User: How does this starting antibody Fv sit on its target, a DUF2492 family protein from an unclassified Vibrio?

Target: MAQQIHGHTVLDILSENSLTREELKSYLTEKYGKDVLFHTCQSEGLDFDTLFDFFISKQKVSCVAGKFSSCAANKCAH

Starting design: VH: QVQLLESGAVLARPGTSVKISCKASGFNLTGYLIHWVKQRPGQGLEWIGGNFLAFGETMYDPKFQGRVTITADTSTSTVFMELSSLRSEDTAVYYCARDEYGRLLYWGQGTLVTVSS VL: DIQMTQSPSSLSASVGDRVTITCKASQDVGFLLSWYQQKPEKAPKSLIYYADMLDDGVPSRFSGSGSGTDYTLTISSLQPEDFATYYCLQLTIDSSTFGGGTKVEIK

In silico complex, binder last:
């Protein structure tokens, strides 16, 4: 039912685009389905909001005027 | 409704331990970073630590020197903070708070711990 | 270990005054800088996150600014309900630090 997408996919999108949280969530939902789940090297079965709050807490993303971006160096090494 | 309900006030003796509970309702506990904050009477706010169950991560401020243990019971949707080897300066109100988009948006009502000799 | 120096520690002001409170970090804290208001016997209330984003329900007279190490909370026209203590917070999973607080009192 739900696909599990590596969290790096989200960081890759943001390395090439500057998007609001809502725009990013809508894009991922449209591309992978409303039930899409994510995984990292550390965790599985994450919904988007749990994954993205982790990226914020680890400063894997930055935010300017509500738009998020990342650089390729922020990818998980695992 | 997102709510955090903390356990009741505690009167404790120096050298003992206290375990404060923070019951979450209206959300899935495992998906959110939960913080603990101390406030001594008449003084400012001090971060103690937090946990993010989905990632198996628990963090503590070094000032608490291994005296604090944060745990959770997902079956009861409750986070716990245990503070051991209590001292008079541990007399304070202890808050739990839920992280929301990188800030402490939802707060418990606070638990007063009084440490007296 | 990040230090947050909040100033002033207290101030006296009248209704209608413009109030400015600053926080200086010992190093760049990124964008995770937030501001809180606390009244006696109450839990803190979130006002501003990401340095300048107003939380829902917070009056527009509150604003935040700054980046890197220097951050400011401004109340453009102080109201009677704004007499409280204000705190900044830098928040990361590795290290989180409150400023020392600023008590805003009626003159």
């Amino acid at each position: 039912m739900a696909q599990q997408i590596h969290g790096h996919t989200v960081l890759d999108i943001l390395s090439e685009n500057s998007l609001t949280r809502e725009e990013l969530k809508s894009y991922l939902t449209e591309k992978y389905g409303k039930d899409v789940l994510f995984h990292t090297c550390q965790s599985e079965g994450l919904d988007f909001d749990t994954l993205f709050d982790f990226f914020i807490s680890k400063q894997k993303v930055s935010c300017v005027a509500g738009k998020f971006s990342s650089c390729a160096a922020n990818k998980c090494a695992h | 409704q997102v709510q955090l309900l903390e356990s009741g006030a505690v009167l404790a003796r120096p050298g003992t331990s206290v375990k404060i509970s923070c019951k979450a309702s209206g959300f899935n506990l495992t998906g959110y970073l939960i913080h603990w904050v101390k406030q001594r009477p008449g003084q400012g706010l001090e971060w103690i630590g937090g946990n993010f169950l989905a990632f198996g991560e628990t963090m503590y401020d070094p000032k608490f020197q291994g005296r604090v243990t944060i745990t959770a019971d997902t079956s009861t949707s409750t986070v716990f903070m245990e503070l051991s080897s209590l001292r008079s300066e541990d007399t304070a109100v202890y808050y739990c708070a839920r992280d929301e988009y990188g800030r402490l948006l939802y707060w418990g009502q606070g638990t007063l711990v009084t440490v007296s000799s | 270990d990040i230090q947050m120096t909040q100033s002033p520690s207290s101030l006296s002001a009248s209704v209608g005054d413009r109030v400015t409170i600053t926080c200086k970090a010992s190093q760049d804290v990124g964008f995770l800088l937030s501001w809180y208001q606390q009244k006696p016997e109450k839990a803190p209330k979130s006002l501003i996150y990401y340095a300048d984003m107003l939380d829902d329900g917070v009056p527009s007279r509150f604003s935040g600014s700054g980046s890197g190490t220097d951050y400011t909370l401004t109340i453009s026209s102080l109201q009677p309900e704004d007499f409280a203590t204000y705190y900044c917070l830098q928040l990361t999973i590795d290290s989180s630090t409150f400023g020392g607080g600023t008590k805003v009192e009626i003159k």

Model: The structures and binding changes all come from a model assessing predicted interfaces, not from measurement. Numbering is sequential along each chain.

Heavy-chain Phe52 and Phe55 meet at the target's helical Thr50 and Phe54. Nearby, heavy-chain Gly31 and Ala54 make backbone hydrogen bonds to target Thr50 and Ser43, while heavy-chain Glu57 pairs with target Lys58 and heavy-chain Tyr101 rests on target Arg21. Light-chain Phe31, Leu32 and Tyr50 together cover target Ile56, Ser62, Cys63 and Phe68, and light-chain Ile93 touches target Lys58.

User: Say whether heavy-chain F55Y raises predicted binding.

Model: It doesn't; it lowers it sharply. In CDR-H2, Phe55 lies against target Ser43, Leu46, Thr50 and Phe54. With tyrosine, the model finds no reliable pose. The added hydroxyl may lack room or a polar partner there. The starting design remains the working design.

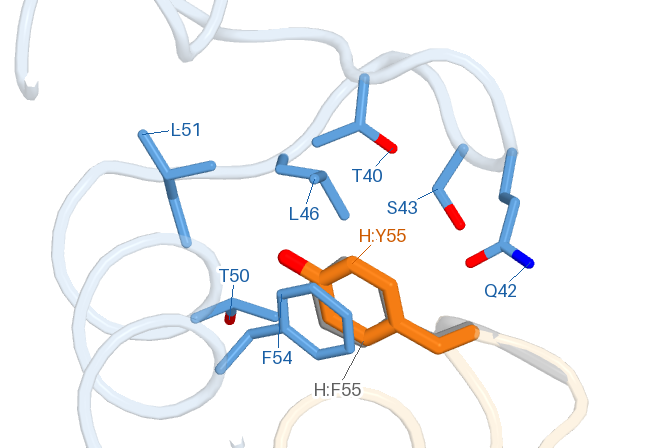
Heavy-chain F55Y near Ser43, Leu46, Thr50 and Phe54, with the old side chain gray, the new one orange and target residues blue. The close-ups each come from a single predicted structure, whose polar contacts are dashed; the description keeps to bonds found in a majority of the models.

User: Tell me what light-chain F31Y does to predicted affinity.

Model: It lowers it, so the phenylalanine stays. This CDR-L1 ring spans target Ile56, Ser62, Cys63 and Phe68, whereas tyrosine keeps only Cys63. The hydroxyl probably unseats the ring from a largely nonpolar patch.

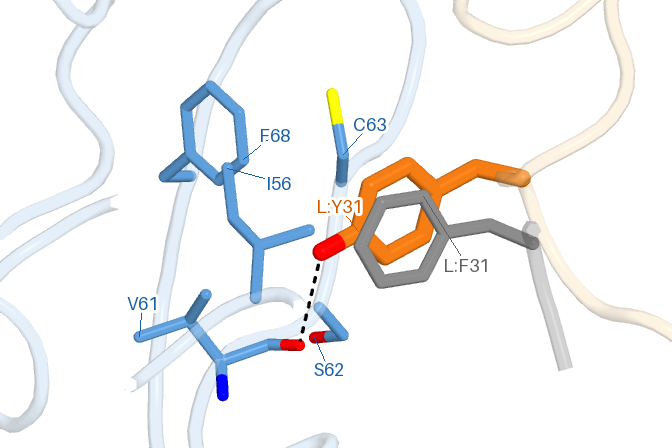
Light-chain F31Y beside target Ile56, Ser62, Cys63 and Phe68.

User: Does heavy-chain E57P + Y101F + light-chain L32T improve modelled binding, or is it a liability?

Model: It's a serious predicted liability, and none of it is kept. Proline cannot make Glu57's salt bridge from CDR-H2 to target Lys58, phenylalanine removes a hydroxyl near target Arg21, and threonine offers target Ile56 less nonpolar surface. No dependable pose emerges, and the blame cannot be divided.

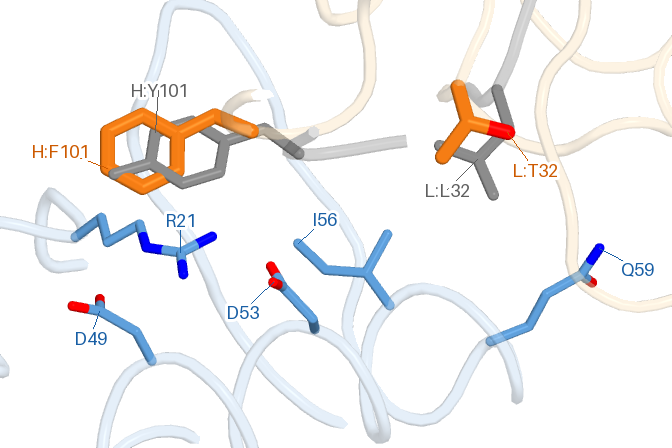
Heavy-chain Y101F and light-chain L32T with target Arg21, Asp53 and Ile56.

User: Say whether light-chain I93L raises predicted binding.

Model: It doesn't; binding is about flat in the model. Both isomers lean on target Lys58 from CDR-L3, suggesting that this contact tolerates different branching. The working design keeps isoleucine.

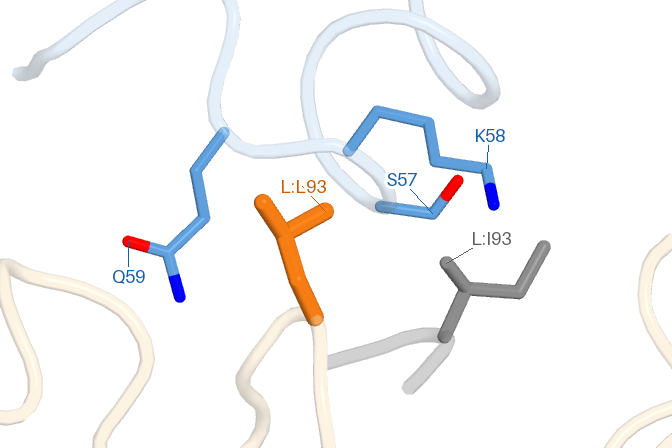
Light-chain I93L near target Ser57, Lys58 and Gln59, with the old binder laid onto the new pose.

User: What does heavy-chain G102L do to computed affinity?

Model: It lowers it, and the change is dropped. Gly102 in CDR-H3 only grazes target Ile56. Leucine packs against both Asp53 and Ile56, but the pose shifts. Heavy-chain Gly31 loses its bond to target Thr50, heavy-chain Phe52 leaves target Asp53 and Phe54, and heavy-chain Asp99 nears the like-charged Asp53. These costs apparently outweigh new hydrogen bonds from heavy-chain Tyr101 to target Glu22 and light-chain Tyr50 to target Arg21.

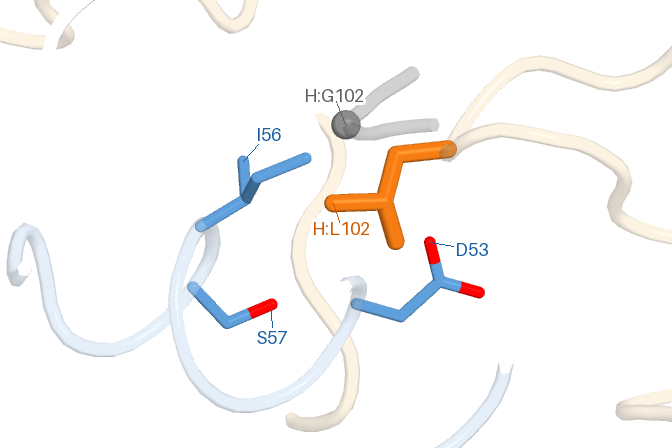
Heavy-chain G102L beside target Asp53, Ile56 and Ser57.

User: Is heavy-chain L33V predicted to help binding, or is it a liability?

Model: It's a major predicted liability, so leucine stays. Leu33 in CDR-H1 just brushes target Ser57, yet the valine variant cannot be placed confidently. So light a contact doesn't explain this; leucine may support the neighbouring loops.

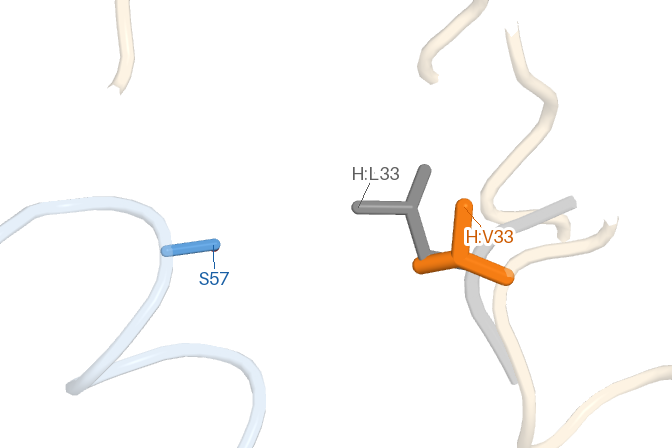
Heavy-chain L33V near target Ser57.

User: Say whether heavy-chain F52Y raises modelled binding.

Model: It doesn't; the prediction falls steeply, and the change is discarded. Phe52 in CDR-H2 presses on Thr50, Asp53 and Phe54 along the target's helix. Tyrosine yields no trustworthy pose, perhaps because this snug site cannot accommodate a hydroxyl.

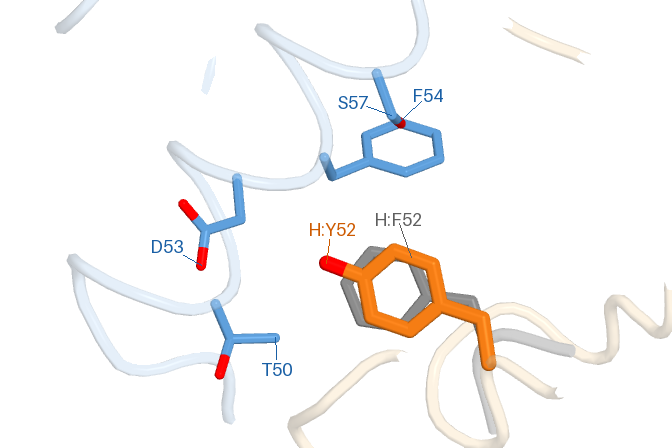
Heavy-chain F52Y with target Thr50, Asp53, Phe54 and Ser57.

User: Tell me what heavy-chain G31Y + F52L + G102V does to predicted affinity.

Model: It lowers it greatly, leaving the working design as it is. Side chains replace the glycines beside target Thr50 and Ile56, and the ring against target Phe54 disappears. The pose becomes uncertain. Crowding and lost aromatic packing are both plausible, but this trial cannot separate them.

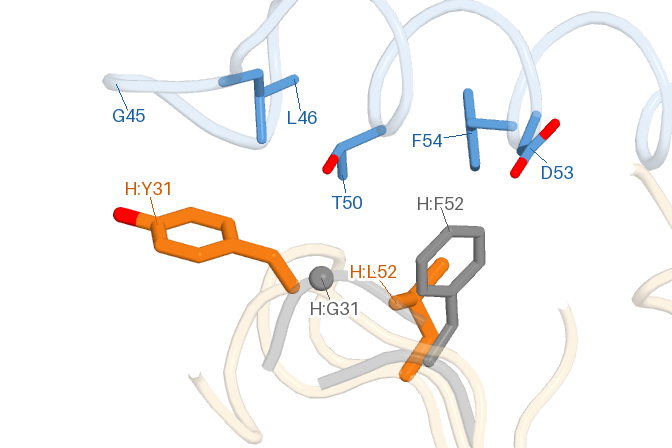
Heavy-chain F52L + G31Y near target Leu46, Thr50, Asp53 and Phe54.

User: Does heavy-chain Y101Q improve computed binding, or is it a liability?

Model: It improves predicted binding and joins the working design. Glutamine rests on target Arg21 from CDR-H3, just as tyrosine does, so the contacts don't explain the gain. A smaller, flexible polar side chain may suit those charged surroundings better.

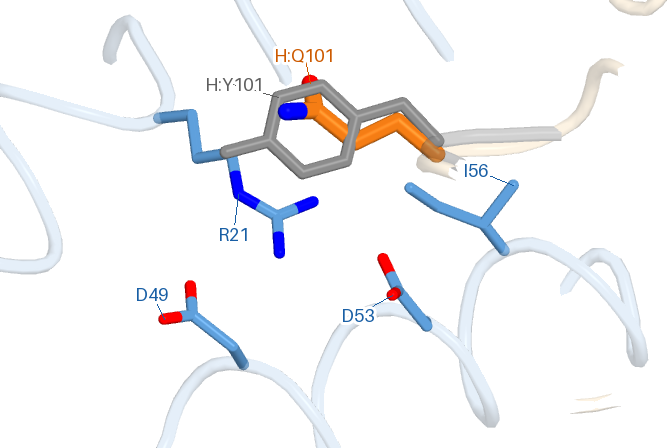
Heavy-chain Y101Q with target Arg21, Asp49, Asp53 and Ile56.

User: Say whether light-chain L32W raises predicted binding.

Model: It doesn't; the model puts it far below the working design, which keeps leucine. Leu32 in CDR-L1 makes a compact nonpolar contact with target Ile56. Tryptophan leaves no convincing pose, probably because its double ring is too large.

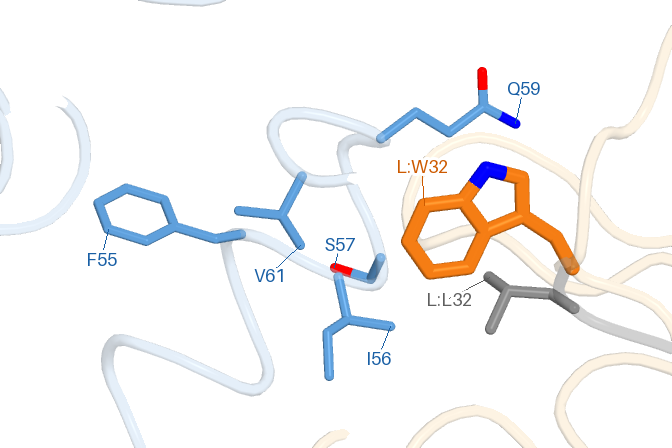
Light-chain L32W near target Phe55, Ile56, Gln59 and Val61.

User: What does heavy-chain G102H do to expected affinity?

Model: It lowers it sharply, so glycine stays. The faint contact with target Ile56 gives way to an unresolved pose. Together with the leucine result, this suggests that the position needs either very little bulk or glycine's backbone freedom.

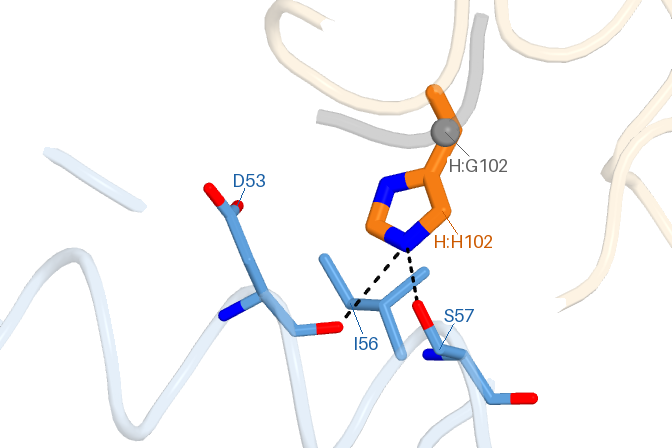
Heavy-chain G102H beside target Asp53, Ile56 and Ser57.

User: Does heavy-chain G31L + light-chain L32M + Y50H improve modelled binding, or is it a liability?

Model: It's a large predicted liability and is set aside. The changes add bulk by target Thr50, alter the packing on target Ile56, and put a smaller, more polar ring where CDR-L2 covers target Cys63 and Phe68. With no reliable pose and no change tested alone, the cause stays open.

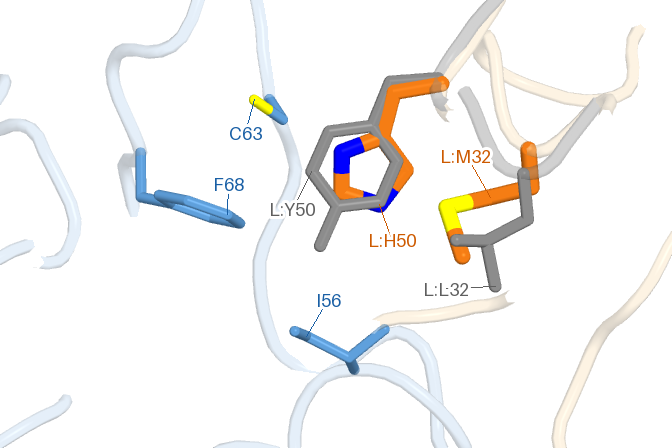
Light-chain Y50H + L32M near target Ile56, Cys63 and Phe68, with the variant laid onto the earlier design's pose.

User: Say whether heavy-chain G31K raises predicted binding.

Model: It does, and it is carried forward alongside heavy-chain Gln101. In CDR-H1, glycine's backbone hydrogen bond to target Thr50 gives way to a salt bridge between lysine and Asp47 in a target loop. Light-chain Asp94 also gains a salt bridge to target Lys58, so the benefit may extend beyond the changed site.

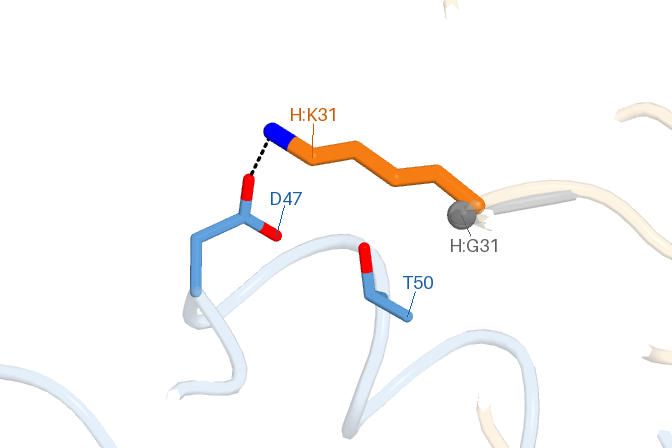
Heavy-chain G31K with target Asp47 and Thr50.

User: Tell me what heavy-chain F52M + A54Y + light-chain I93T does to computed affinity.

Model: It lowers it greatly, and none is retained. Methionine removes the ring against target Thr50 and Phe54, and tyrosine adds bulk where alanine bonds to target Ser43. Threonine replaces an isoleucine that now contacts target Phe54, Ser57 and Lys58, with a hydrogen bond between its backbone and Ser57's. Any of these could account for the model's failure to settle on a pose.

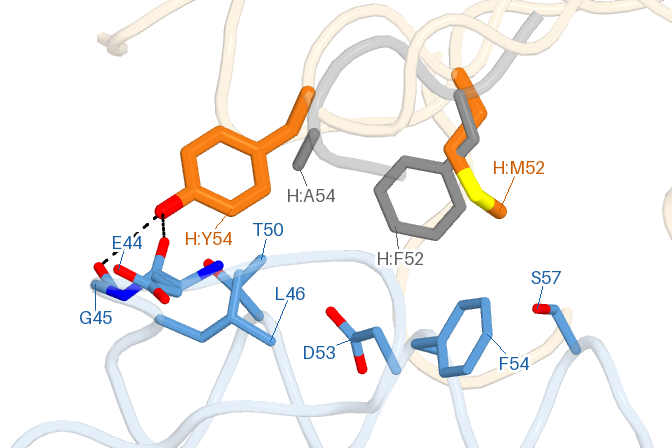
Heavy-chain A54Y + F52M near target Gly45, Leu46, Thr50 and Phe54.

User: Does heavy-chain L33I + F55Y + light-chain I93F improve predicted binding, or is it a liability?

Model: It's a severe predicted liability and is rejected, with no credible pose. F55Y, against target Leu46 and Phe54, is already damaging alone and may be enough here. The altered branching near target Ser57 and the new ring near target Lys58 cannot be judged separately.

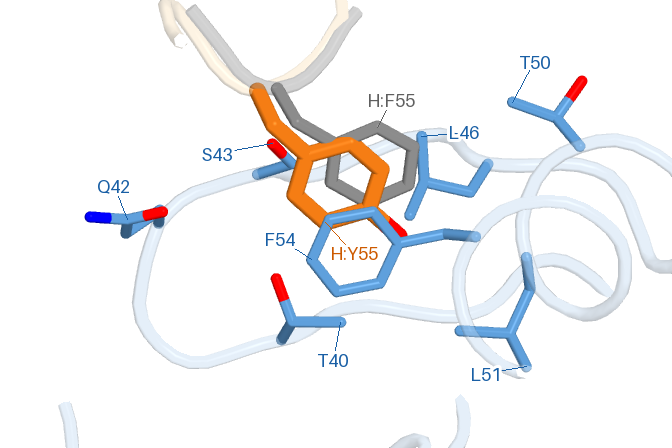
Heavy-chain F55Y among target Ser43, Leu46, Thr50 and Phe54.

User: Say whether heavy-chain E100D + light-chain V29R + I93Q raises modelled binding.

Model: It does, and all three enter the working design. In CDR-L1, Val29 hardly reaches target Gln59, while arginine makes a backbone hydrogen bond to it. Light-chain Gln93 keeps the contact with target Lys58 but gives up those with Phe54 and Ser57, and light-chain Asp94 loses its salt bridge. Heavy-chain position 100 in CDR-H3 has no steady target contact either way. The new hydrogen bond may help, but no single change can take the credit.

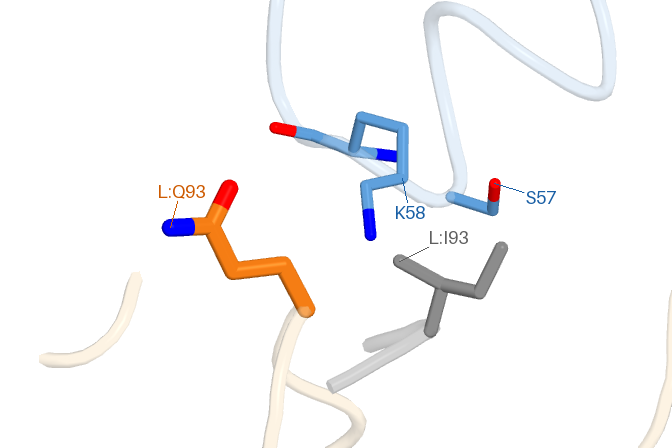
Light-chain I93Q near target Ser57 and Lys58, with the old binder laid onto the new pose.

User: What does heavy-chain K31N do to predicted affinity?

Model: It leaves it about unchanged, and lysine stays. Asparagine trades the salt bridge with target Asp47 for packing against target Thr50. The charge pair therefore seems dispensable, since a neutral polar side chain with a different contact does about as well.

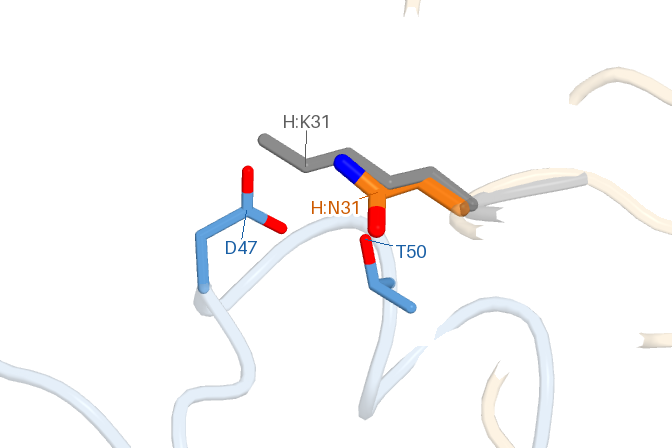
Heavy-chain K31N with target Asp47 and Thr50.

User: Does heavy-chain F55N + E57D + light-chain Q93D improve computed binding, or is it a liability?

Model: It's a large predicted liability, so the working design stands. Asparagine removes the ring on target Leu46 and Phe54. Heavy-chain Glu57, which now touches target Phe54 as well as pairing with Lys58, is shortened, and another acid appears near that lysine. No firm pose results. Lost nonpolar packing is a plausible cause, though it isn't isolated.

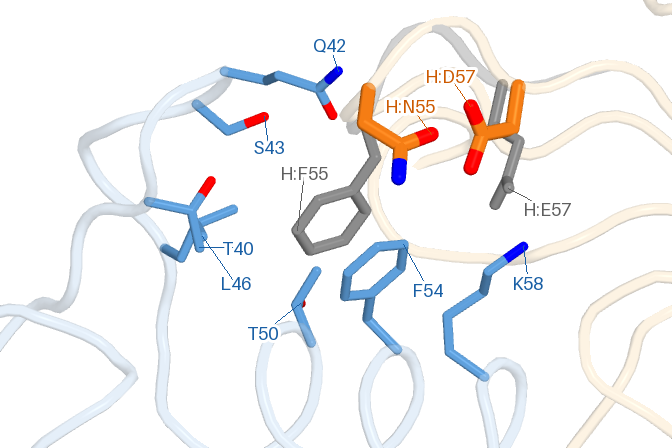
Heavy-chain F55N + E57D near target Leu46, Phe54 and Lys58, with the variant laid onto the earlier design's pose.

User: Which design comes out best overall?

Model: The one carrying heavy-chain G31K + E100D + Y101Q + light-chain V29R + I93Q. It is predicted to bind far better than the start, with a confidently modelled interface.

Final design: VH: QVQLLESGAVLARPGTSVKISCKASGFNLTKYLIHWVKQRPGQGLEWIGGNFLAFGETMYDPKFQGRVTITADTSTSTVFMELSSLRSEDTAVYYCARDDQGRLLYWGQGTLVTVSS VL: DIQMTQSPSSLSASVGDRVTITCKASQDRGFLLSWYQQKPEKAPKSLIYYADMLDDGVPSRFSGSGSGTDYTLTISSLQPEDFATYYCLQLTQDSSTFGGGTKVEIK

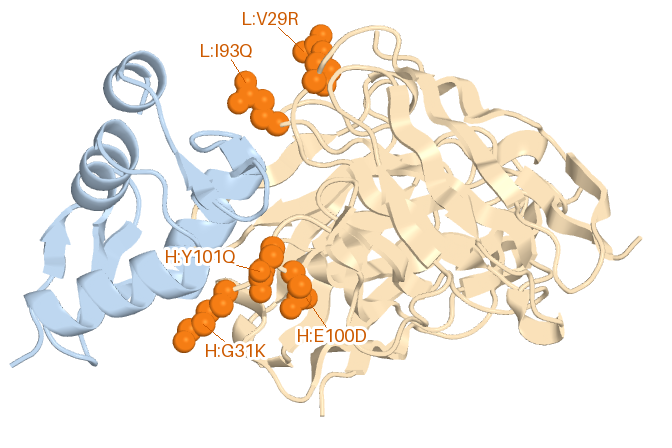
The whole final complex, with the target pale blue, the binder pale orange and side chains that differ from the start as orange spheres.

User: What does this target want from a binder?

Model: The predictions favor phenylalanines at heavy-chain 52 and 55, covering target Thr50, Phe54 and Leu46, and at light-chain 31, covering target Ser62, Cys63 and Phe68. Light-chain Leu32 on target Ile56 and light-chain Tyr50 on target Cys63 and Phe68 complete the packing. Heavy-chain Ala54 and Glu57 keep their bonds to target Ser43 and Lys58, though neither is varied alone.

Around that core, the model favors polar side chains: glutamine at heavy-chain 101 by target Arg21, and lysine or asparagine at heavy-chain 31 by target Asp47 and Thr50. Light-chain Arg29 and Leu91 make backbone hydrogen bonds to target Gln59 in the final design, and light-chain 93 accepts isoleucine, leucine or, with accompanying changes, glutamine beside target Lys58.

The predictions argue against adding hydroxyls to those three phenylalanines, putting tryptophan at light-chain 32, shortening heavy-chain Leu33 to valine, or replacing heavy-chain Gly102 with a bulky residue.